Q: The target is a polyketide cyclase / dehydrase and lipid transport protein from Paracoccaceae.

Target sequence: MNETPNDRAADRAADRAEEPTRDRIQRMVDLNATPEAVWAVIGDFSDMGWHPLVRETAPAEIEGAAYRHVTLDDGEVFMERLAETGPRHMTYEIVDAPLPISDHIATLSVTAQGAGCRVFWSALYEPHDGADAWCDKLVAGFYEAGLAALAERFGG

Starting binder: MDALIALVAEIAGESEEAVRRILEADIEDADEARELLRELLKVPPDASDEEIAEAYKGNKSPNPRRYLRFLLRHLLREFERRRRAQ

Modelled complex:
Amino acid sequence: MNETPNDRAADRAADRAEEPTRDRIQRMVDLNATPEAVWAVIGDFSDMGWHPLVRETAPAEIEGAAYRHVTLDDGEVFMERLAETGPRHMTYEIVDAPLPISDHIATLSVTAQGAGCRVFWSALYEPHDGADAWCDKLVAGFYEAGLAALAERFGG
Amino acid sequence: MDALIALVAEIAGESEEAVRRILEADIEDADEARELLRELLKVPPDASDEEIAEAYKGNKSPNPRRYLRFLLRHLLREFERRRRAQ
Repeated sequence: MNETPNDRAADRAADRAEEPTRDRIQRMVDLNATPEAVWAVIGDFSDMGWHPLVRETAPAEIEGAAYRHVTLDDGEVFMERLAETGPRHMTYEIVDAPLPISDHIATLSVTAQGAGCRVFWSALYEPHDGADAWCDKLVAGFYEAGLAALAERFGG
Repeated sequence: MDALIALVAEIAGESEEAVRRILEADIEDADEARELLRELLKVPPDASDEEIAEAYKGNKSPNPRRYLRFLLRHLLREFERRRRAQ
């Protein structure tokens, strides 16, 4: 993954992504709020305070790239790198985590849906060590918890 | 079973009493914990509790230990949730 982040790069990446990437985990929720209102809450890579399982987010910048250390309620830390961001989406990678996975990339996005919006959260990754089902359960549960919290907050 | 309880307690950072209560309540839950340990420690699917514990003690890599701690803590909470829902 070597995309250059900016608004024009996102448009060109969409043109180049004609090959469907089969996401391993996909979750969505429909909300009774505008895309703008919801993105204002979830679109700051440096702040996951909206997610009920996240205790702390510690942003960092290394050689021009944005990173975050996401500390969960149990004290475990995920280190993630922002790969691309646009007006209503972001793509990021896990660079260190207490899970046996590699090649992780995730997308969080918000699109208009009637008078409200749809939040979509998806990920690709390669589990290792026979831990496929365990990793999938944890990632899906993390997404479900976050999306459920948004539904409670915004109505959906 | 005693070896499994001691190992899970050590890895998850929980008391043996709490782990015993959870794992002895349902043999299928204990078997699920065994399956997780066998997979991540790369031991045979029929490895005994003692063989599992020995494999853990001999493993010097910090990564399997981080994975086991995180996944076992999640699994123990899930076992407790299942019982409250049932």

All structures and outcomes here are predictions about the interface, with no experiment behind them.

In the first trial, what happens when the binder has arginine in place of Glu32, histidine in place of Tyr67 and methionine in place of Phe70?

A: The calculation disfavors this against the starting design, which remains the parent, meaning the best design so far. In the parent, Glu32 rests against target Trp134, Tyr67 covers the target's Pro98-Leu99-Pro100 loop, and Phe70 fills a largely hydrophobic patch including target Leu72, Phe78 and Leu138. The variant has no reliable pose. Losing two large aromatic rings may cost packing, though the charge reversal could also matter.

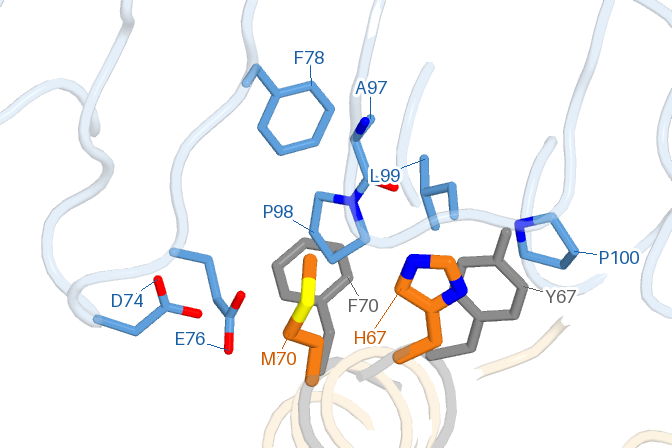
Methionine in place of Phe70 and histidine in place of Tyr67, overlaid on the parent's pose, with old side chains gray, new ones orange and target residues, including Phe78 and Pro98, blue. Dashes in these pictures mark polar contacts in a single prediction; the text goes by what most predictions agree on, which may be fewer bonds.

Q: What about lysine in place of Leu40 and valine in place of Tyr67?

A: That pair is disfavored. The parent's Leu40 leans on target Ala131, a small nonpolar partner that offers little to a lysine, and valine may be too short to follow tyrosine along the target's proline loop. Both ideas are inferences, since the variant cannot be placed with confidence.

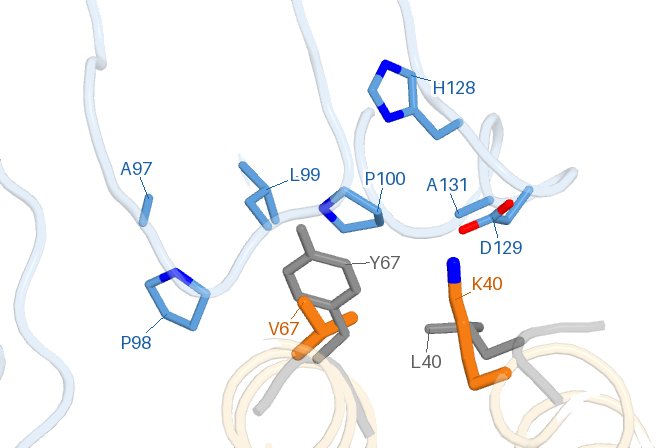
Valine in place of Tyr67 and lysine in place of Leu40, with target Pro98, Pro100 and Ala131.

Q: And isoleucine in place of Arg66, with alanine in place of Arg69?

A: The calculation disfavors these substitutions. In the parent, Arg66 forms a salt bridge with target Asp96 and lies against target Pro98, while Arg69 pairs with target Glu76. No dependable pose emerges, plausibly because these acidic target residues lose their positive partners.

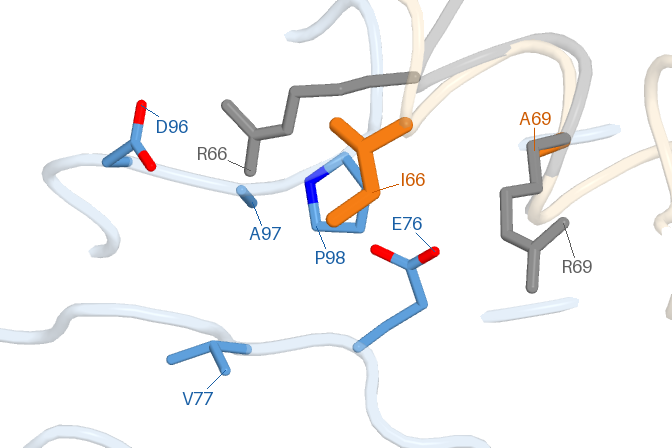
Isoleucine in place of Arg66 and alanine in place of Arg69, overlaid on the parent's pose beside target Glu76 and Asp96.

Q: How does the binder fare with phenylalanine in place of Leu36 and glutamine in place of Glu39?

A: It is favored and becomes the parent, carrying both substitutions forward. These positions in the binder's third helix face target Trp134. Phe36 packs against it as leucine does, while Gln39 trades glutamate's hydrogen bond for a packing contact. A broader aromatic surface may suit the tryptophan, but neither substitution is tested alone.

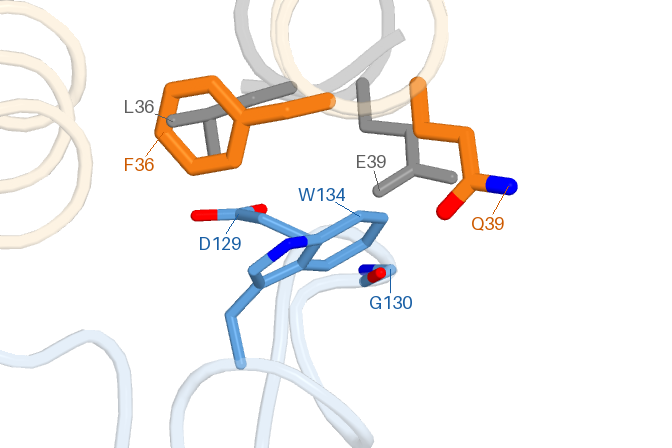
Phenylalanine in place of Leu36 and glutamine in place of Glu39, with target Gly130 and Trp134.

Q: What comes of phenylalanine in place of Glu28, glycine in place of Lys42 and arginine in place of Tyr67?

A: This trial is strongly disfavored. The parent's Glu28 makes no lasting target contact, and its loop residue Lys42 only grazes target Asp129. That makes the loss of Tyr67's packing on the target's proline loop a suspect, but without a trustworthy pose the cause stays open.

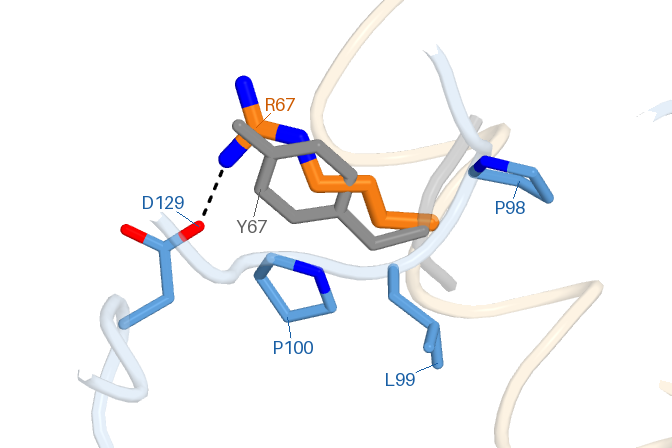
Arginine in place of Tyr67, with target Pro98, Leu99, Pro100 and Asp129.

Q: Suppose glycine in place of Lys42 comes with valine in place of His74 and histidine in place of Leu75?

A: The calculation disfavors that by a wide margin, and the placement is uncertain. His74 and Leu75, in the parent's fifth helix, meet a target helix at Leu138 and Trp134 respectively. A shorter valine and a more polar histidine may weaken this packing, while glycine could loosen the binder's loop.

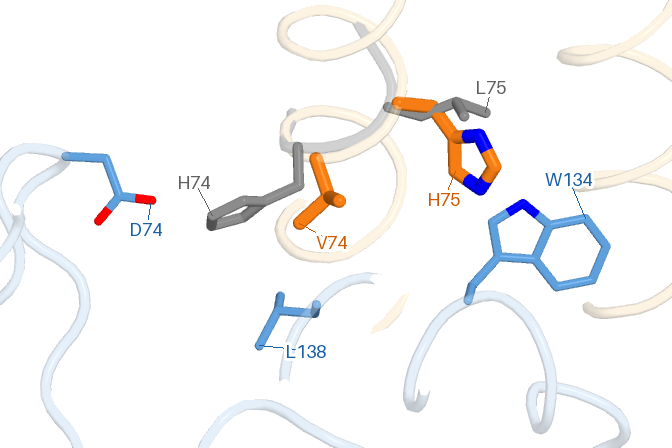
Valine in place of His74 and histidine in place of Leu75, overlaid on the parent's pose near target Trp134 and Leu138.

Q: What about histidine in place of Gln39, lysine in place of Asn63 and glutamate in place of Tyr67?

A: The combination is strongly favored, and all three pass into the new parent. His39 keeps the contact with target Trp134 and adds target Gly130. Lys63 brushes target Ala97 and Leu99, where asparagine has no steady partner. Glu67 preserves the packing along the target's proline loop, so an aromatic ring is not required there, though it sits near the like charge of target Asp129.

Elsewhere, binder Arg66 gains a salt bridge to target Glu76 and a hydrogen bond to the backbone of target Val77. Binder Glu32 exchanges a salt bridge with target Lys137 for a hydrogen bond to target Trp134, and binder Leu71 loses contact with that tryptophan. The benefit may come from this wider resettling, and no single substitution can take the credit.

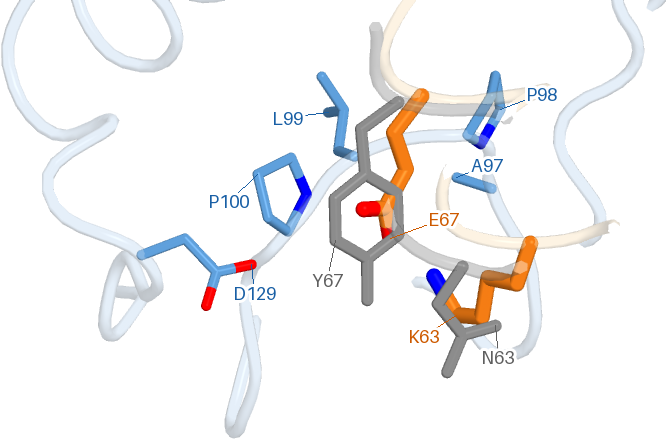
Glutamate in place of Tyr67 and lysine in place of Asn63, with target Ala97 through Pro100 and Asp129.

Q: What is the effect of aspartate in place of Glu17, phenylalanine in place of Glu28 and aspartate in place of Glu32?

A: They are heavily disfavored. Of these parent residues, only Glu32 steadily engages the target, through its hydrogen bond to Trp134. Aspartate keeps the charge but is one carbon shorter and may not reach. The pose is unresolved, and the other substitutions could affect the binder's own fold.

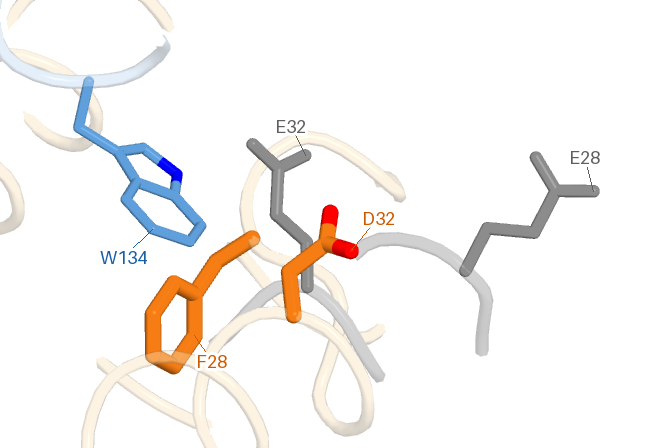
Aspartate in place of Glu32 and phenylalanine in place of Glu28, overlaid on the parent's pose with target Trp134.

Q: And phenylalanine in place of Leu71, with valine in place of His74?

A: The calculation strongly disfavors the pair. Phe71 retains leucine's contacts with target Leu99, Pro100 and Leu138 and also reaches target Trp134 and Cys135. However, Val74 only skims target Leu138, binder Glu32 loses its hydrogen bond to target Trp134, and binder Glu78 stops packing against target Lys137. The larger ring may push the helices apart, or valine may leave a gap, so added contacts need not improve a design.

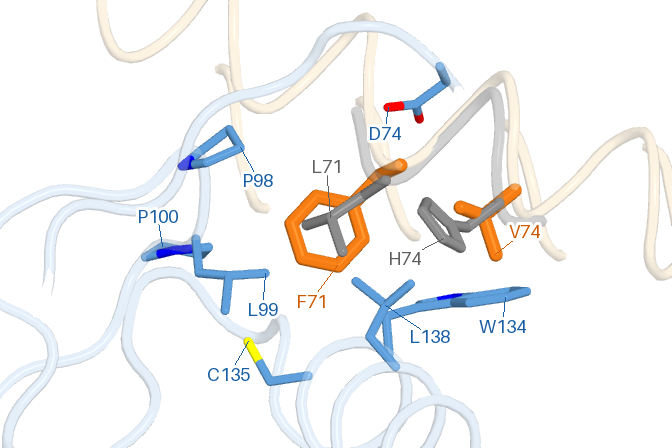
Phenylalanine in place of Leu71 and valine in place of His74, with target Leu99, Trp134, Cys135 and Leu138.

Q: How about arginine in place of Lys57 and leucine in place of Phe70?

A: This variant is sharply disfavored and has no convincing pose. The parent's Lys57, in its fourth helix, has no regular target partner, whereas Phe70 touches target Leu72, Asp74, Glu76, Phe78, Pro98, Leu99 and Leu138. Leucine is hydrophobic too, but probably cannot fill the space of the flat ring.

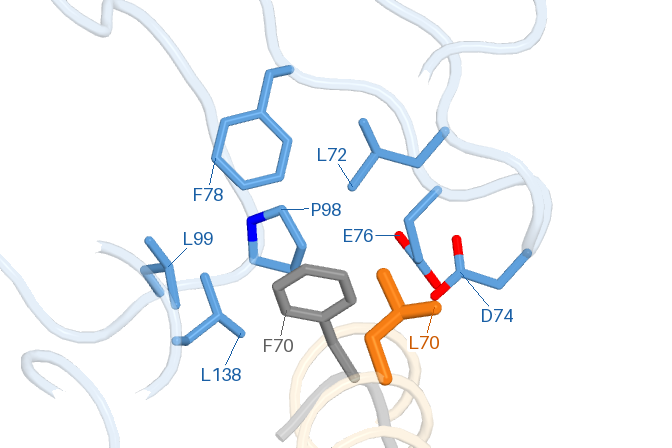
Leucine in place of Phe70, overlaid on the parent's pose among target Leu72, Phe78 and Leu138.

Q: What if leucine in place of Phe70 is paired with valine in place of Ile22?

A: It is again strongly disfavored. Ile22, in the binder's second helix, makes no consistent target contact, and the variant's position is uncertain. Two poor results with different conservative companions point toward the loss of binder Phe70, although neither isolates it.

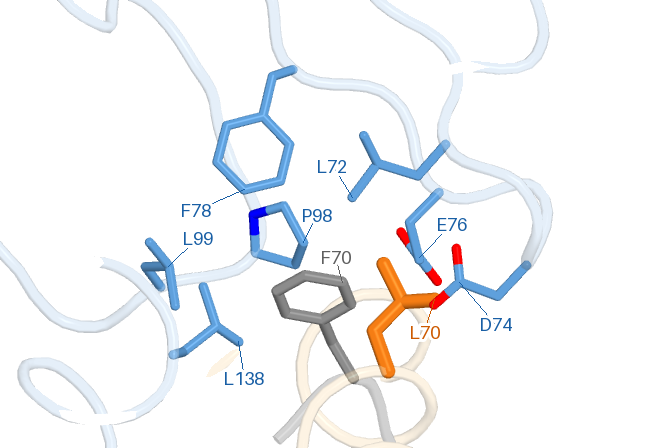
Leucine in place of Phe70, overlaid on the parent's pose beside target Phe78, Pro98 and Leu99.

Q: What happens with valine in place of both Arg66 and Glu67?

A: The calculation disfavors it heavily and yields no clear pose. Valine cannot reproduce Arg66's salt bridges to target Glu76 and Asp96 or its hydrogen bond to target Val77, and it has less reach than Glu67 along the target's proline loop. Adjacent beta-branched residues may also destabilize the binder's helix.

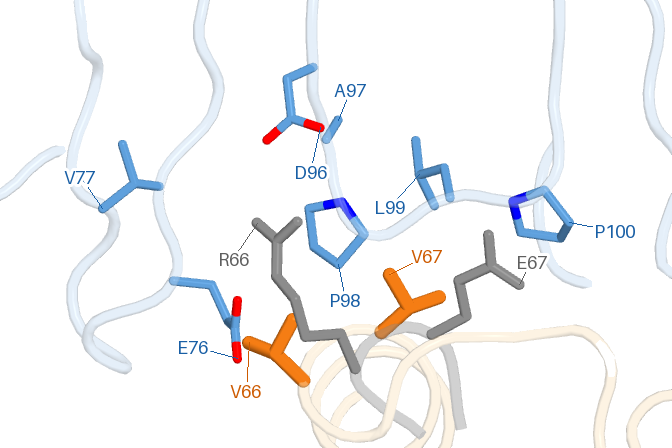
Valine in place of both Arg66 and Glu67, overlaid on the parent's pose with target Glu76, Asp96 and Pro98.

Q: And arginine in place of Glu67, valine in place of His74 and asparagine in place of Leu75?

A: That set is strongly disfavored. Arginine might be expected to attract target Asp129, but no reliable pose supports this. The parent's Leu75 only lightly meets target Trp134, so disturbed packing on the target's proline loop or Leu138 seems the likelier cost.

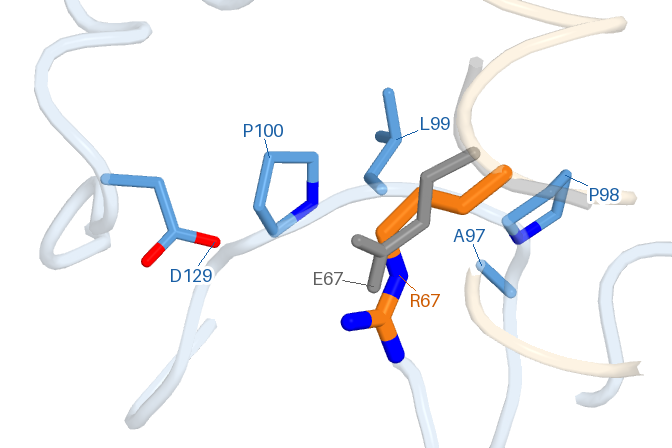
Arginine in place of Glu67, overlaid on the parent's pose near target Pro98, Pro100 and Asp129.

Q: How does arginine in place of Glu67 do alongside phenylalanine in place of Leu71?

A: By a large margin, it is disfavored. The parent's Glu67 and Leu71 both sit against target Leu99 and Pro100, so enlarging both could crowd that loop. The modelled arrangement is too uncertain to confirm this.

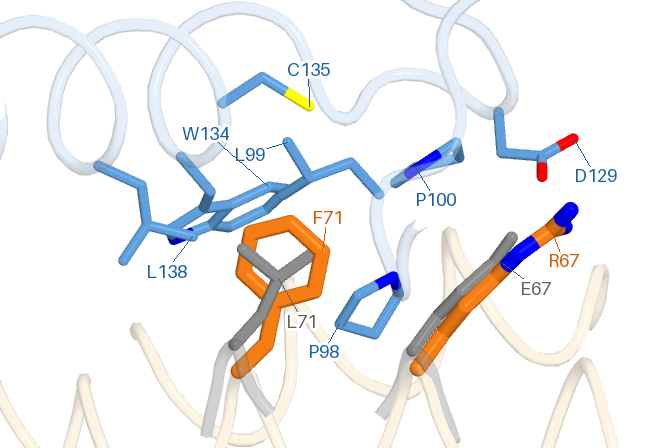
Phenylalanine in place of Leu71 and arginine in place of Glu67, with target Leu99, Pro100, Asp129 and Trp134.

Q: What about phenylalanine in place of Glu28 with arginine in place of Glu67?

A: The calculation strongly disfavors this too, with no settled pose. Of the two parent residues, only Glu67 steadily touches the target, suggesting that arginine fits the proline loop poorly despite the nearby acid. Still, binder Phe28 also appears only in disfavored variants and may share the blame.

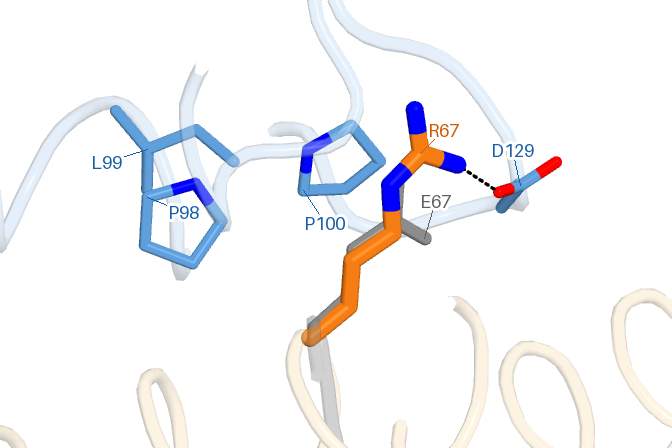
Arginine in place of Glu67, beside target Pro98 through Pro100 and Asp129.

Q: And phenylalanine in place of Glu28, valine in place of His74 and asparagine in place of Leu75?

A: These are strongly disfavored as well. Valine may give up His74's packing on target Leu138, and asparagine, near target Trp134, is more polar and a poorer helix former than leucine. With no credible pose, these effects cannot be separated from that of binder Phe28.

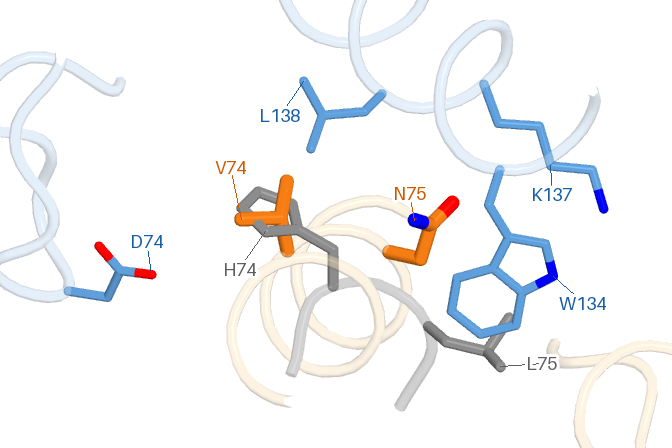
Valine in place of His74 and asparagine in place of Leu75, overlaid on the parent's pose with target Trp134, Lys137 and Leu138.

Q: Which design comes out best overall?

A: The parent from the seventh trial, which is strongly favored over the start and has a confidently predicted interface. It carries phenylalanine in place of Leu36, histidine in place of Glu39, lysine in place of Asn63 and glutamate in place of Tyr67.

Final binder: MDALIALVAEIAGESEEAVRRILEADIEDADEAREFLRHLLKVPPDASDEEIAEAYKGNKSPKPRRELRFLLRHLLREFERRRRAQ

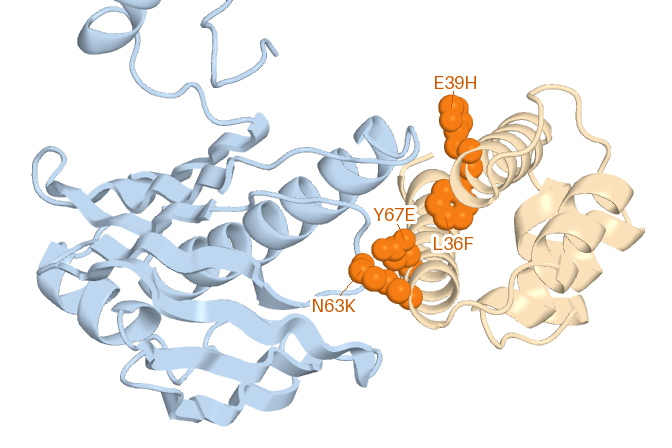
The whole final complex, with the target pale blue, the binder pale orange and side chains that differ from the start as orange spheres.

Q: So what does this target want from a binder?

A: The predictions favor a hydrophobic center on the binder's fifth helix: an aromatic Phe70 against target Leu72, Phe78, Leu99 and Leu138, supported by a moderately sized Leu71 and by His74. Around it they favor long charged side chains, with binder Arg66 pairing with target Glu76 and Asp96. The best design also links binder Lys42, Arg77 and Glu78 to target Asp129, Asp74 and Lys137 respectively.

On the binder's third helix, the favored arrangement surrounds target Trp134 with a hydrogen-bonding Glu32 and packing from Glu35, Phe36 and His39. Binder position 67 lies along the target's proline loop, where glutamate is favored in company with His39 and Lys63.

The calculation argues against shrinking binder Glu32, Arg66, Phe70 or His74, enlarging Leu71, making Leu75 polar, and placing arginine or valine at 67 or phenylalanine at 28. Because every trial combines substitutions, each of these single-position preferences remains an inference.